# Mutating a nanobody against a syntaxin-like protein

The target is a syntaxin-like protein-domain-containing protein from *Syncephalis pseudoplumigaleata*.

Target sequence: MSFYDLEAGLSAGASTPANALRSGLQSHDPAYTELISRIQTRVLTSNSNNTRIQRLIQRLGTHNDSPKNHDELHTLLEETHKLVCDTMADIKRLGSFPGKTPQEMKARKVEQQRLSRDYQMVIDKFKGAQQFAAERLQTLKIRAEAQHKLNANIRLQQVMENDITFNESMIQQRDE

Starting nanobody, numbered sequentially along the chain: EVQLVESGGGLVQAGGSLRLSCVASGITIENLWMAWYRQPPGNERDWVATITPGGTGYADSVKGRFTVSRDNAKNTLYLQMNSLEPEDTATYYCWDNDDDIWGQGTLVTVSS

Backbone model:
Amino acid sequence: MSFYDLEAGLSAGASTPANALRSGLQSHDPAYTELISRIQTRVLTSNSNNTRIQRLIQRLGTHNDSPKNHDELHTLLEETHKLVCDTMADIKRLGSFPGKTPQEMKARKVEQQRLSRDYQMVIDKFKGAQQFAAERLQTLKIRAEAQHKLNANIRLQQVMENDITFNESMIQQRDE
Amino acid sequence: EVQLVESGGGLVQAGGSLRLSCVASGITIENLWMAWYRQPPGNERDWVATITPGGTGYADSVKGRFTVSRDNAKNTLYLQMNSLEPEDTATYYCWDNDDDIWGQGTLVTVSS
């Protein structure tokens, strides 16, 4: 399976959360509207970052590879990891704007659940990219450098596993 | 089945305090979206306070005077009501948004 097959699936689903948010804008709650808008922007940026990560991974170990390519990939993985954590925190913060009526509260809970499901697709793509990058970089570093570099690959893998476990517990708790 | 049981209502003088409790059975409340509503005599139910994993929210009329909280070990939702006013007189209901379940209500009467 190529990286581009996963990318096509994410692109097809991106417009649905925006349509749901239009009905939320009719509530006249500026703080809620601003939070929804920030989440949407962060989802778009996360998707863009996943695409860039995939392109950088495809260069690893090829004639187009360079030390600059490795540095860019590392930086982008770190930036995207932080963005994922921040986006999940924002989705959780939607609970600070529950609405005033039972009808509004039900609708806002459904909206939070929908955004969580939509963002999980982005997280899963990022998880796969993190794991693949760590394995490829470890293989390349073993060929080119001594055991000293092995510790960096291990830390990257542990960070990814911790983040994924946290997100899975949040999603699983709500999808019952 | 799932039940919510409110208690702690009663007669209190203006300026006084009460703490309402809502004990849940058949569910674990820790991560639910839950709220307090009140129904003044002859009026519709009004929102009072909400608690979710993301935080709490309050109606303007009760901000600074009422506090919603929960004790997960006791599976109980609380509403601490301070500086009570006669306008706070109502039946107070606990609501579980996730299951769409209401308690039976507890009457609070605030006298002048």

All structures and binding effects here are computed predictions that only experiments could confirm.

## Trial 1: W33N and G54L

W33N replaces a CDR1 tryptophan lying against target G95, P98, M105, R108, K109 and Q112. G54L replaces a CDR2 glycine whose backbone hydrogen-bonds to target S96. Predicted affinity decreases sharply, and the starting design remains the baseline. No reliable pose emerges. Losing the broad indole surface is a plausible cause, though leucine may contribute.

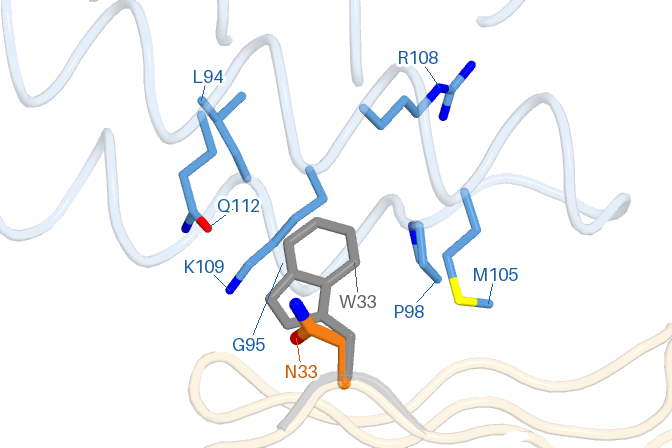
W33N overlaid on the baseline pose near target P98, M105 and K109, with the old side chain gray, the new one orange and target residues blue. In every panel, a dashed line is a polar contact in that particular model; the discussion ignores those that don't recur across predictions.

## Trial 2: T50N

T50N changes a CDR2 threonine touching target P98 and M105. The mutation is predicted to improve binding and joins the baseline. N50 keeps the M105 contact and hydrogen-bonds to the target G95 backbone, probably because its amide reaches farther than a hydroxyl. Binder Y37 gains a bond to the target T101 backbone, while binder G54 loses its bond.

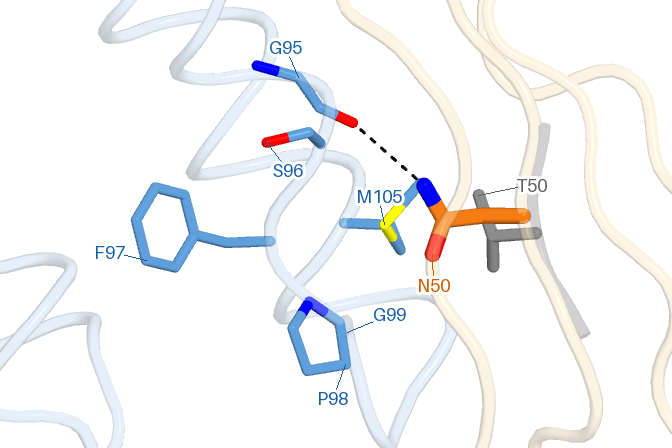
T50N beside target G95, P98 and M105.

## Trial 3: T52Y

T52Y replaces a CDR2 threonine that touches target G95 and hydrogen-bonds to its backbone. The variant underperforms in silico and is dropped. Its placement is uncertain, but tyrosine is probably too long to preserve that close bond.

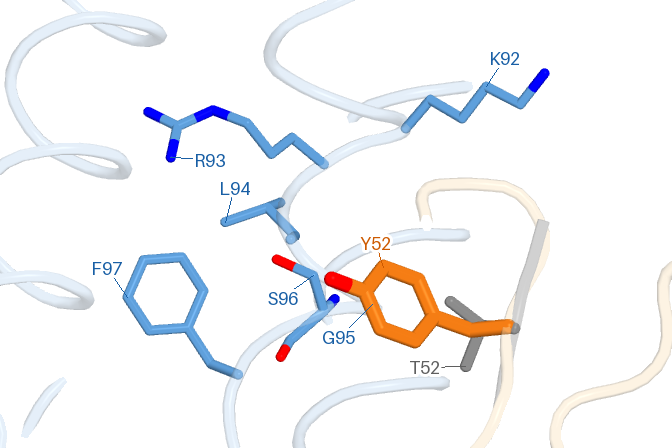
T52Y overlaid on the baseline pose near target G95 and S96.

## Trial 4: G57Y and D98F

G57Y enlarges a CDR2 glycine that grazes target S96, and D98F replaces a CDR3 aspartate salt-bridged to target K109. The modelled interaction gets much weaker, so the baseline stands. No dependable structure results. Phenylalanine cannot pair with lysine's charge as aspartate does, and the added tyrosine may also interfere.

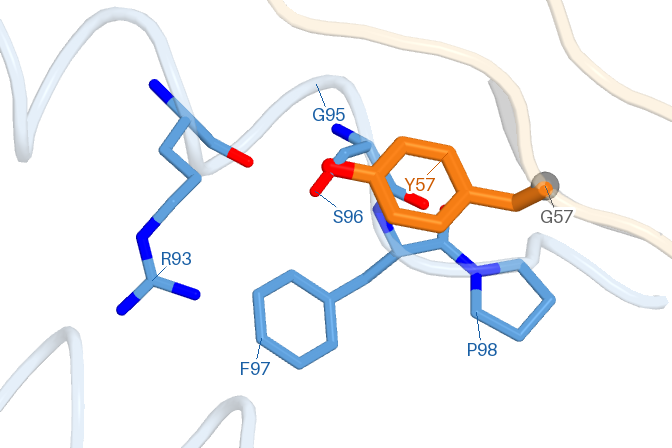
G57Y overlaid on the baseline pose near target S96 and P98.

## Trial 5: G55Y and W95F

G55Y adds a ring where CDR2 only brushes target G95 and S96. W95F shrinks a CDR3 ring touching target P102, M105 and K106. The pair is predicted to stabilize the complex, and both mutations are kept. Y55 lies across target K92, R93, G95 and S96, while F95 retains target P102 and M105. Binder Y37 shifts its bond to the target K100 backbone. Wider coverage of the target helix may explain the gain, although neither mutation is tested alone.

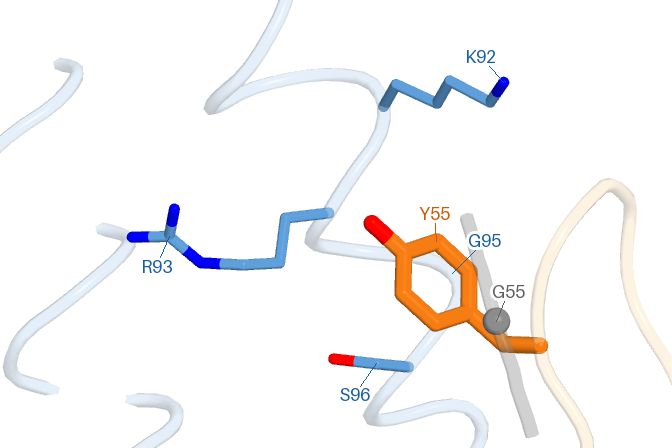
G55Y beside target K92, R93, G95 and S96.

## Trial 6: Y55R and N97D

Y55R replaces the ring just placed against the target helix. N97D changes a CDR3 asparagine that hydrogen-bonds to the backbone of target M105 and K106. Together they are predicted to impair binding severely and are discarded. No trustworthy pose is found. Arginine may be repelled by target K92 and R93, and aspartate lacks the amide's hydrogen-bond donor.

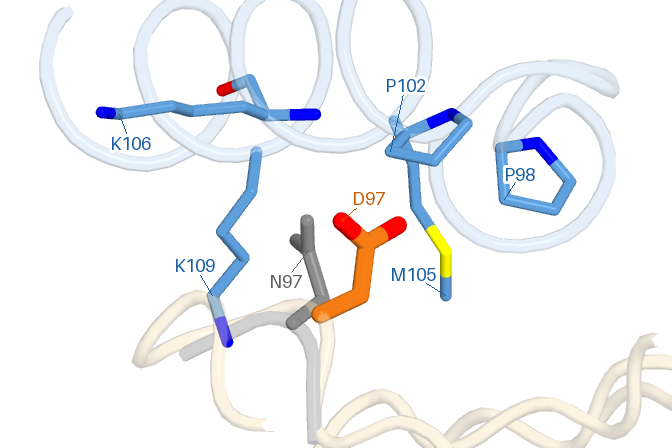
N97D overlaid on the baseline pose near target M105 and K106.

## Trial 7: L32A, Y55F and G57N

L32A trims a CDR1 residue with no lasting target contact, and G57N changes a glycine that now also lacks one. Y55F removes the hydroxyl from the ring touching target K92, R93, G95 and S96. Predicted affinity increases, and all three enter the baseline. F55 keeps those contacts except K92, while A32 grazes target K109 and N57 grazes target S96 and P98. Binder W33 and F95 lose contact with target M105. These contacts do not readily explain the gain, but the hydroxyl appears dispensable.

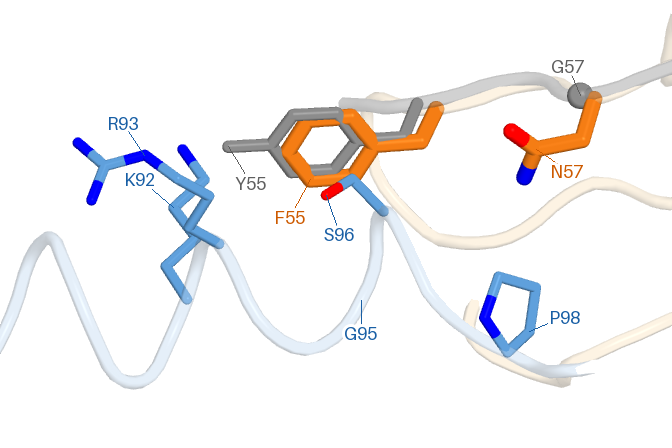
Y55F and G57N beside target R93, G95, S96 and P98.

## Trial 8: A35L and D98E

A35L enlarges a CDR1 alanine resting on target M105, and D98E lengthens the acid paired with target K109. This variant underperforms badly in silico, leaving the baseline unchanged. Its binding geometry is unresolved. Leucine may crowd the methionine, or glutamate may misplace the charge.

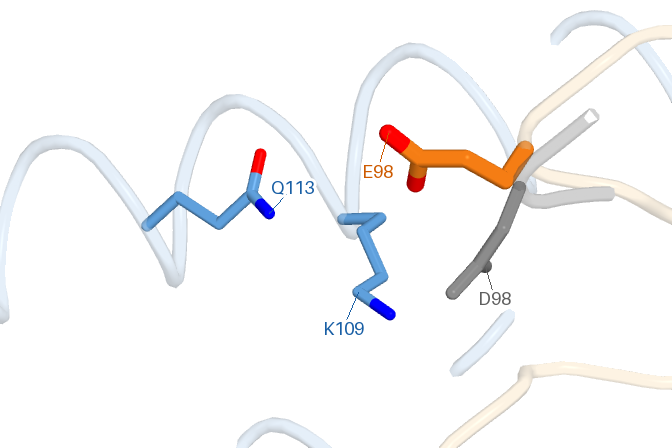
D98E overlaid on the baseline pose near target K109 and Q113.

## Trial 9: A35G, T52K and F55Y

A35G removes the methyl touching target M105, T52K replaces the threonine bonded to target G95, and F55Y restores the hydroxyl near target R93. The set is predicted to destabilize the complex greatly and is rejected. No clear pose emerges. Because Y55 was accommodated earlier, suspicion falls on the long lysine or the missing methyl.

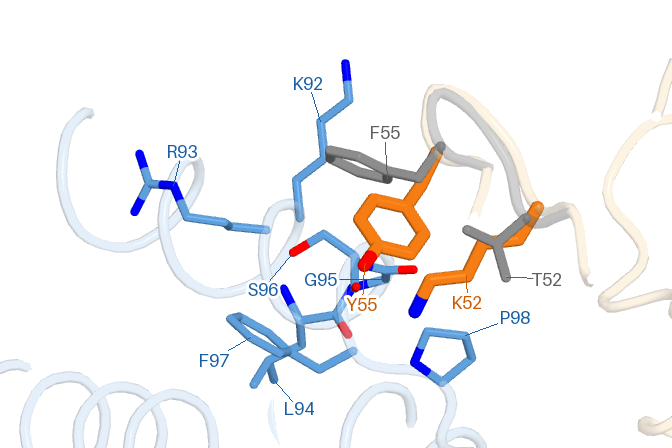
F55Y and T52K overlaid on the baseline pose near target R93, G95 and P98.

## Trial 10: W33E and N50V

W33E replaces the indole covering target G95, P98, R108 and K109. N50V removes an amide that now touches target P98 and bonds to the G99 backbone. Predicted affinity decreases steeply, and neither is kept. The new contacts are uncertain. Glutamate might complement the basic residues, but that probably cannot offset losing both ring and amide.

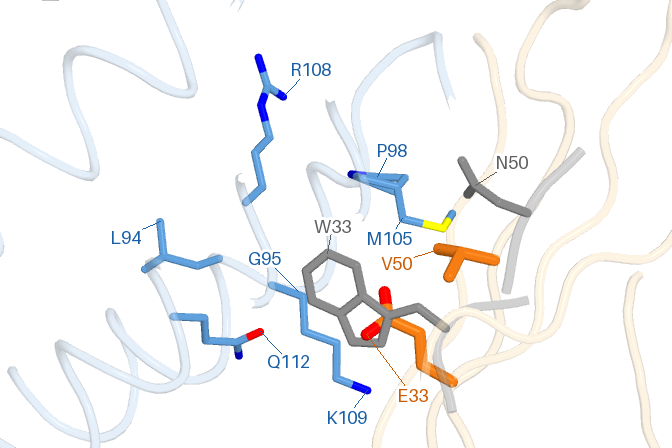
W33E and N50V with target G95, P98, R108 and K109.

## Trial 11: W33H, T52Y and D98T

W33H shrinks the ring over target P98 and R108, T52Y replaces the hydrogen-bond partner of target G95, and D98T removes the acid facing target K109. The modelled interaction gets far weaker, and the baseline holds. The variant cannot be placed reliably. T52Y was unfavorable alone, and the smaller ring and lost charge may add to its cost.

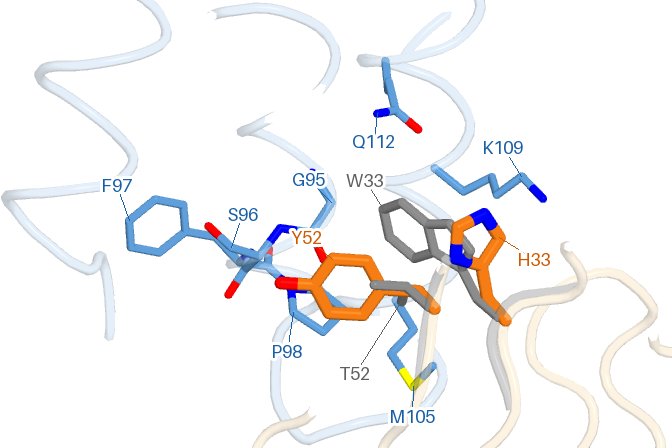
W33H and T52Y overlaid on the baseline pose near target G95, P98 and K109.

## Trial 12: N50R, F95I and D98N

N50R replaces the amide bonded to target G99, F95I removes the ring on target P102, and D98N neutralizes the partner of target K109. The combination is predicted to impair binding heavily and is set aside. With no credible pose, arginine's bulk, the lost ring and the lost salt bridge are all possible causes.

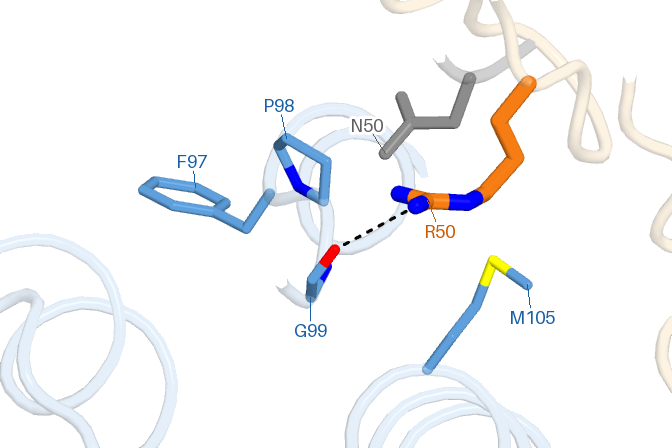
N50R with target P98, G99 and M105.

## Trial 13: F95R

F95R exchanges the ring resting on target P102 for a flexible cation. Predicted affinity decreases greatly, so F95 stays. The pose is uncertain, but this single mutation ties the loss to one position. Proline probably favors an aromatic face, and nearby target K106 may repel arginine.

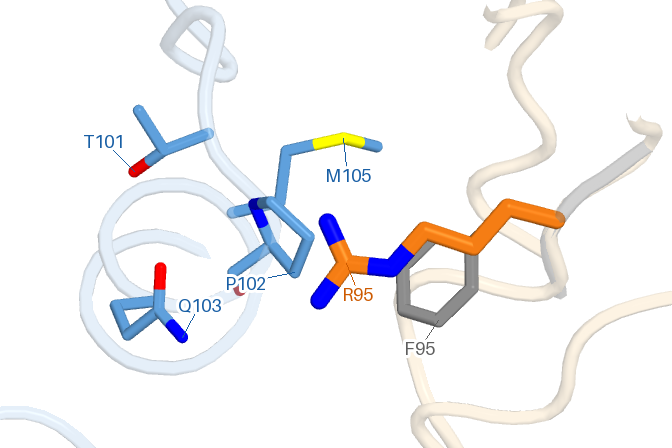
F95R overlaid on the baseline pose near target P102 and M105.

## Trial 14: A35Y and F55N

A35Y enlarges the alanine against target M105, while F55N removes the ring over target R93, G95 and S96. In silico, the pair underperforms by a wide margin and is dropped. No settled pose results. Tyrosine may not fit beside the methionine, and asparagine probably covers less of the helix.

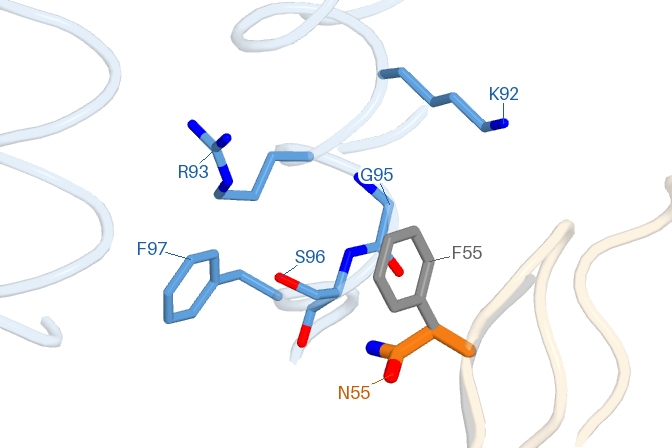
F55N overlaid on the baseline pose near target R93, G95 and S96.

## Trial 15: T52Q and D100Y

T52Q lengthens the residue bonded to the target G95 backbone, and D100Y replaces a CDR3 aspartate salt-bridged to target K106. They are predicted to destabilize the complex markedly, and the baseline is retained. Q52 touches target G95 without the bond, and Y100 lies on target P102 and K106 without the charge pair. Binder N57 gains a bond to target G95, but binder N50 loses its bond to target G99. The new contacts apparently cannot repay the lost polar interactions.

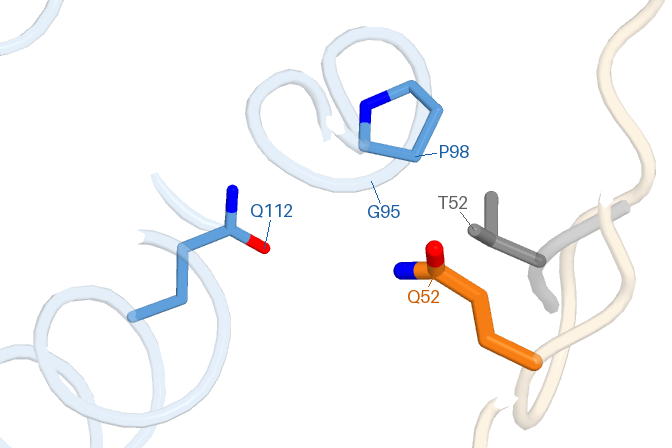
T52Q beside target G95, P98 and Q112.

## Trial 16: N57L, N97Q and D100E

N57L changes a residue skimming target S96 and P98. N97Q lengthens the amide bonded to target M105 and K106, and D100E lengthens the acid paired with that lysine. Predicted affinity is about unchanged, and the baseline stays. The nanobody, however, adopts a different pose: L57 touches target Q40 and L44, Q97 bonds to the target L44 backbone, and E100 pairs with target R55. The tie therefore says little about whether these mutations suit the original site.

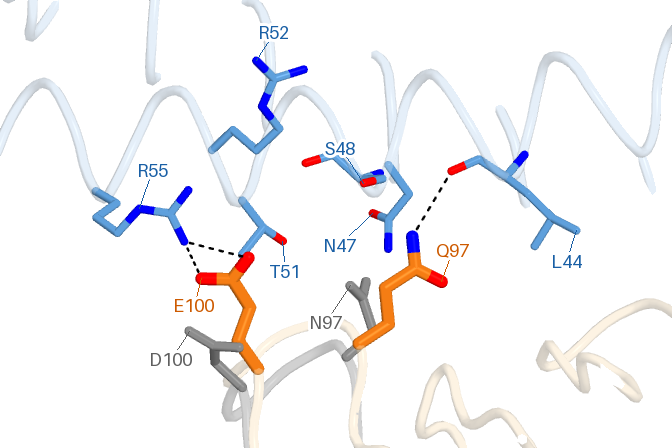
N97Q and D100E near target L44, S48, T51 and R55, with the old binder overlaid on the new pose.

## Trial 17: M34Q, F55Q and N97R

M34Q changes a CDR1 residue that brushes target M105, F55Q removes the ring over target R93, G95 and S96, and N97R replaces the amide bonded to target M105 and K106. The modelled interaction gets much weaker, and none is adopted. No convincing pose appears. Lost ring contacts, or arginine's charge beside target K106, could be responsible.

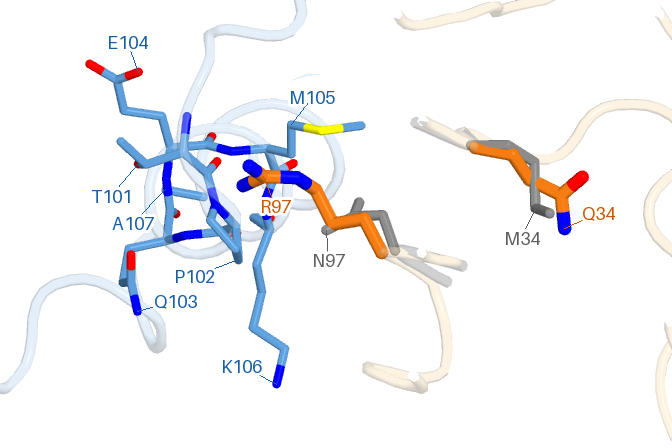
N97R and M34Q overlaid on the baseline pose near target M105 and K106.

## What the target wants from a binder

The best design comes from trial 7. It carries L32A, T50N, G55F, G57N and W95F, and far outperforms the starting nanobody in silico.

Final sequence: EVQLVESGGGLVQAGGSLRLSCVASGITIENAWMAWYRQPPGNERDWVANITPGFTNYADSVKGRFTVSRDNAKNTLYLQMNSLEPEDTATYYCFDNDDDIWGQGTLVTVSS

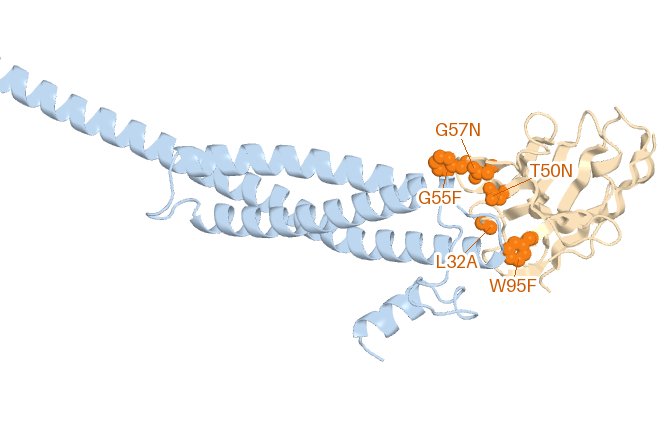
The final complex, with the target pale blue, the binder pale orange and side chains that differ from the start as orange spheres.

The predictions favor aromatic coverage of the target's P98–T101 loop and its flanking helices. Binder W33 spans target G95, P98, R108 and K109, and binder F55 covers target R93, G95 and S96. Binder F95, Y37 and W102 meet target P102, while binder W47 rests on target K100.

They also favor short polar side chains that bond to the target backbone, at binder N50, T52 and N97, and a small alanine at binder position 35 against target M105. Binder aspartates D98 and D100 complement target K109 and K106, respectively.

The clearest things to avoid in the binder, each tested alone, are tyrosine at 52 and arginine at 95. Combined mutations suggest, less certainly, avoiding bulk at 35, loss of the rings at 33 and 55, neutralization of either aspartate, and added positive charge facing this lysine- and arginine-rich surface.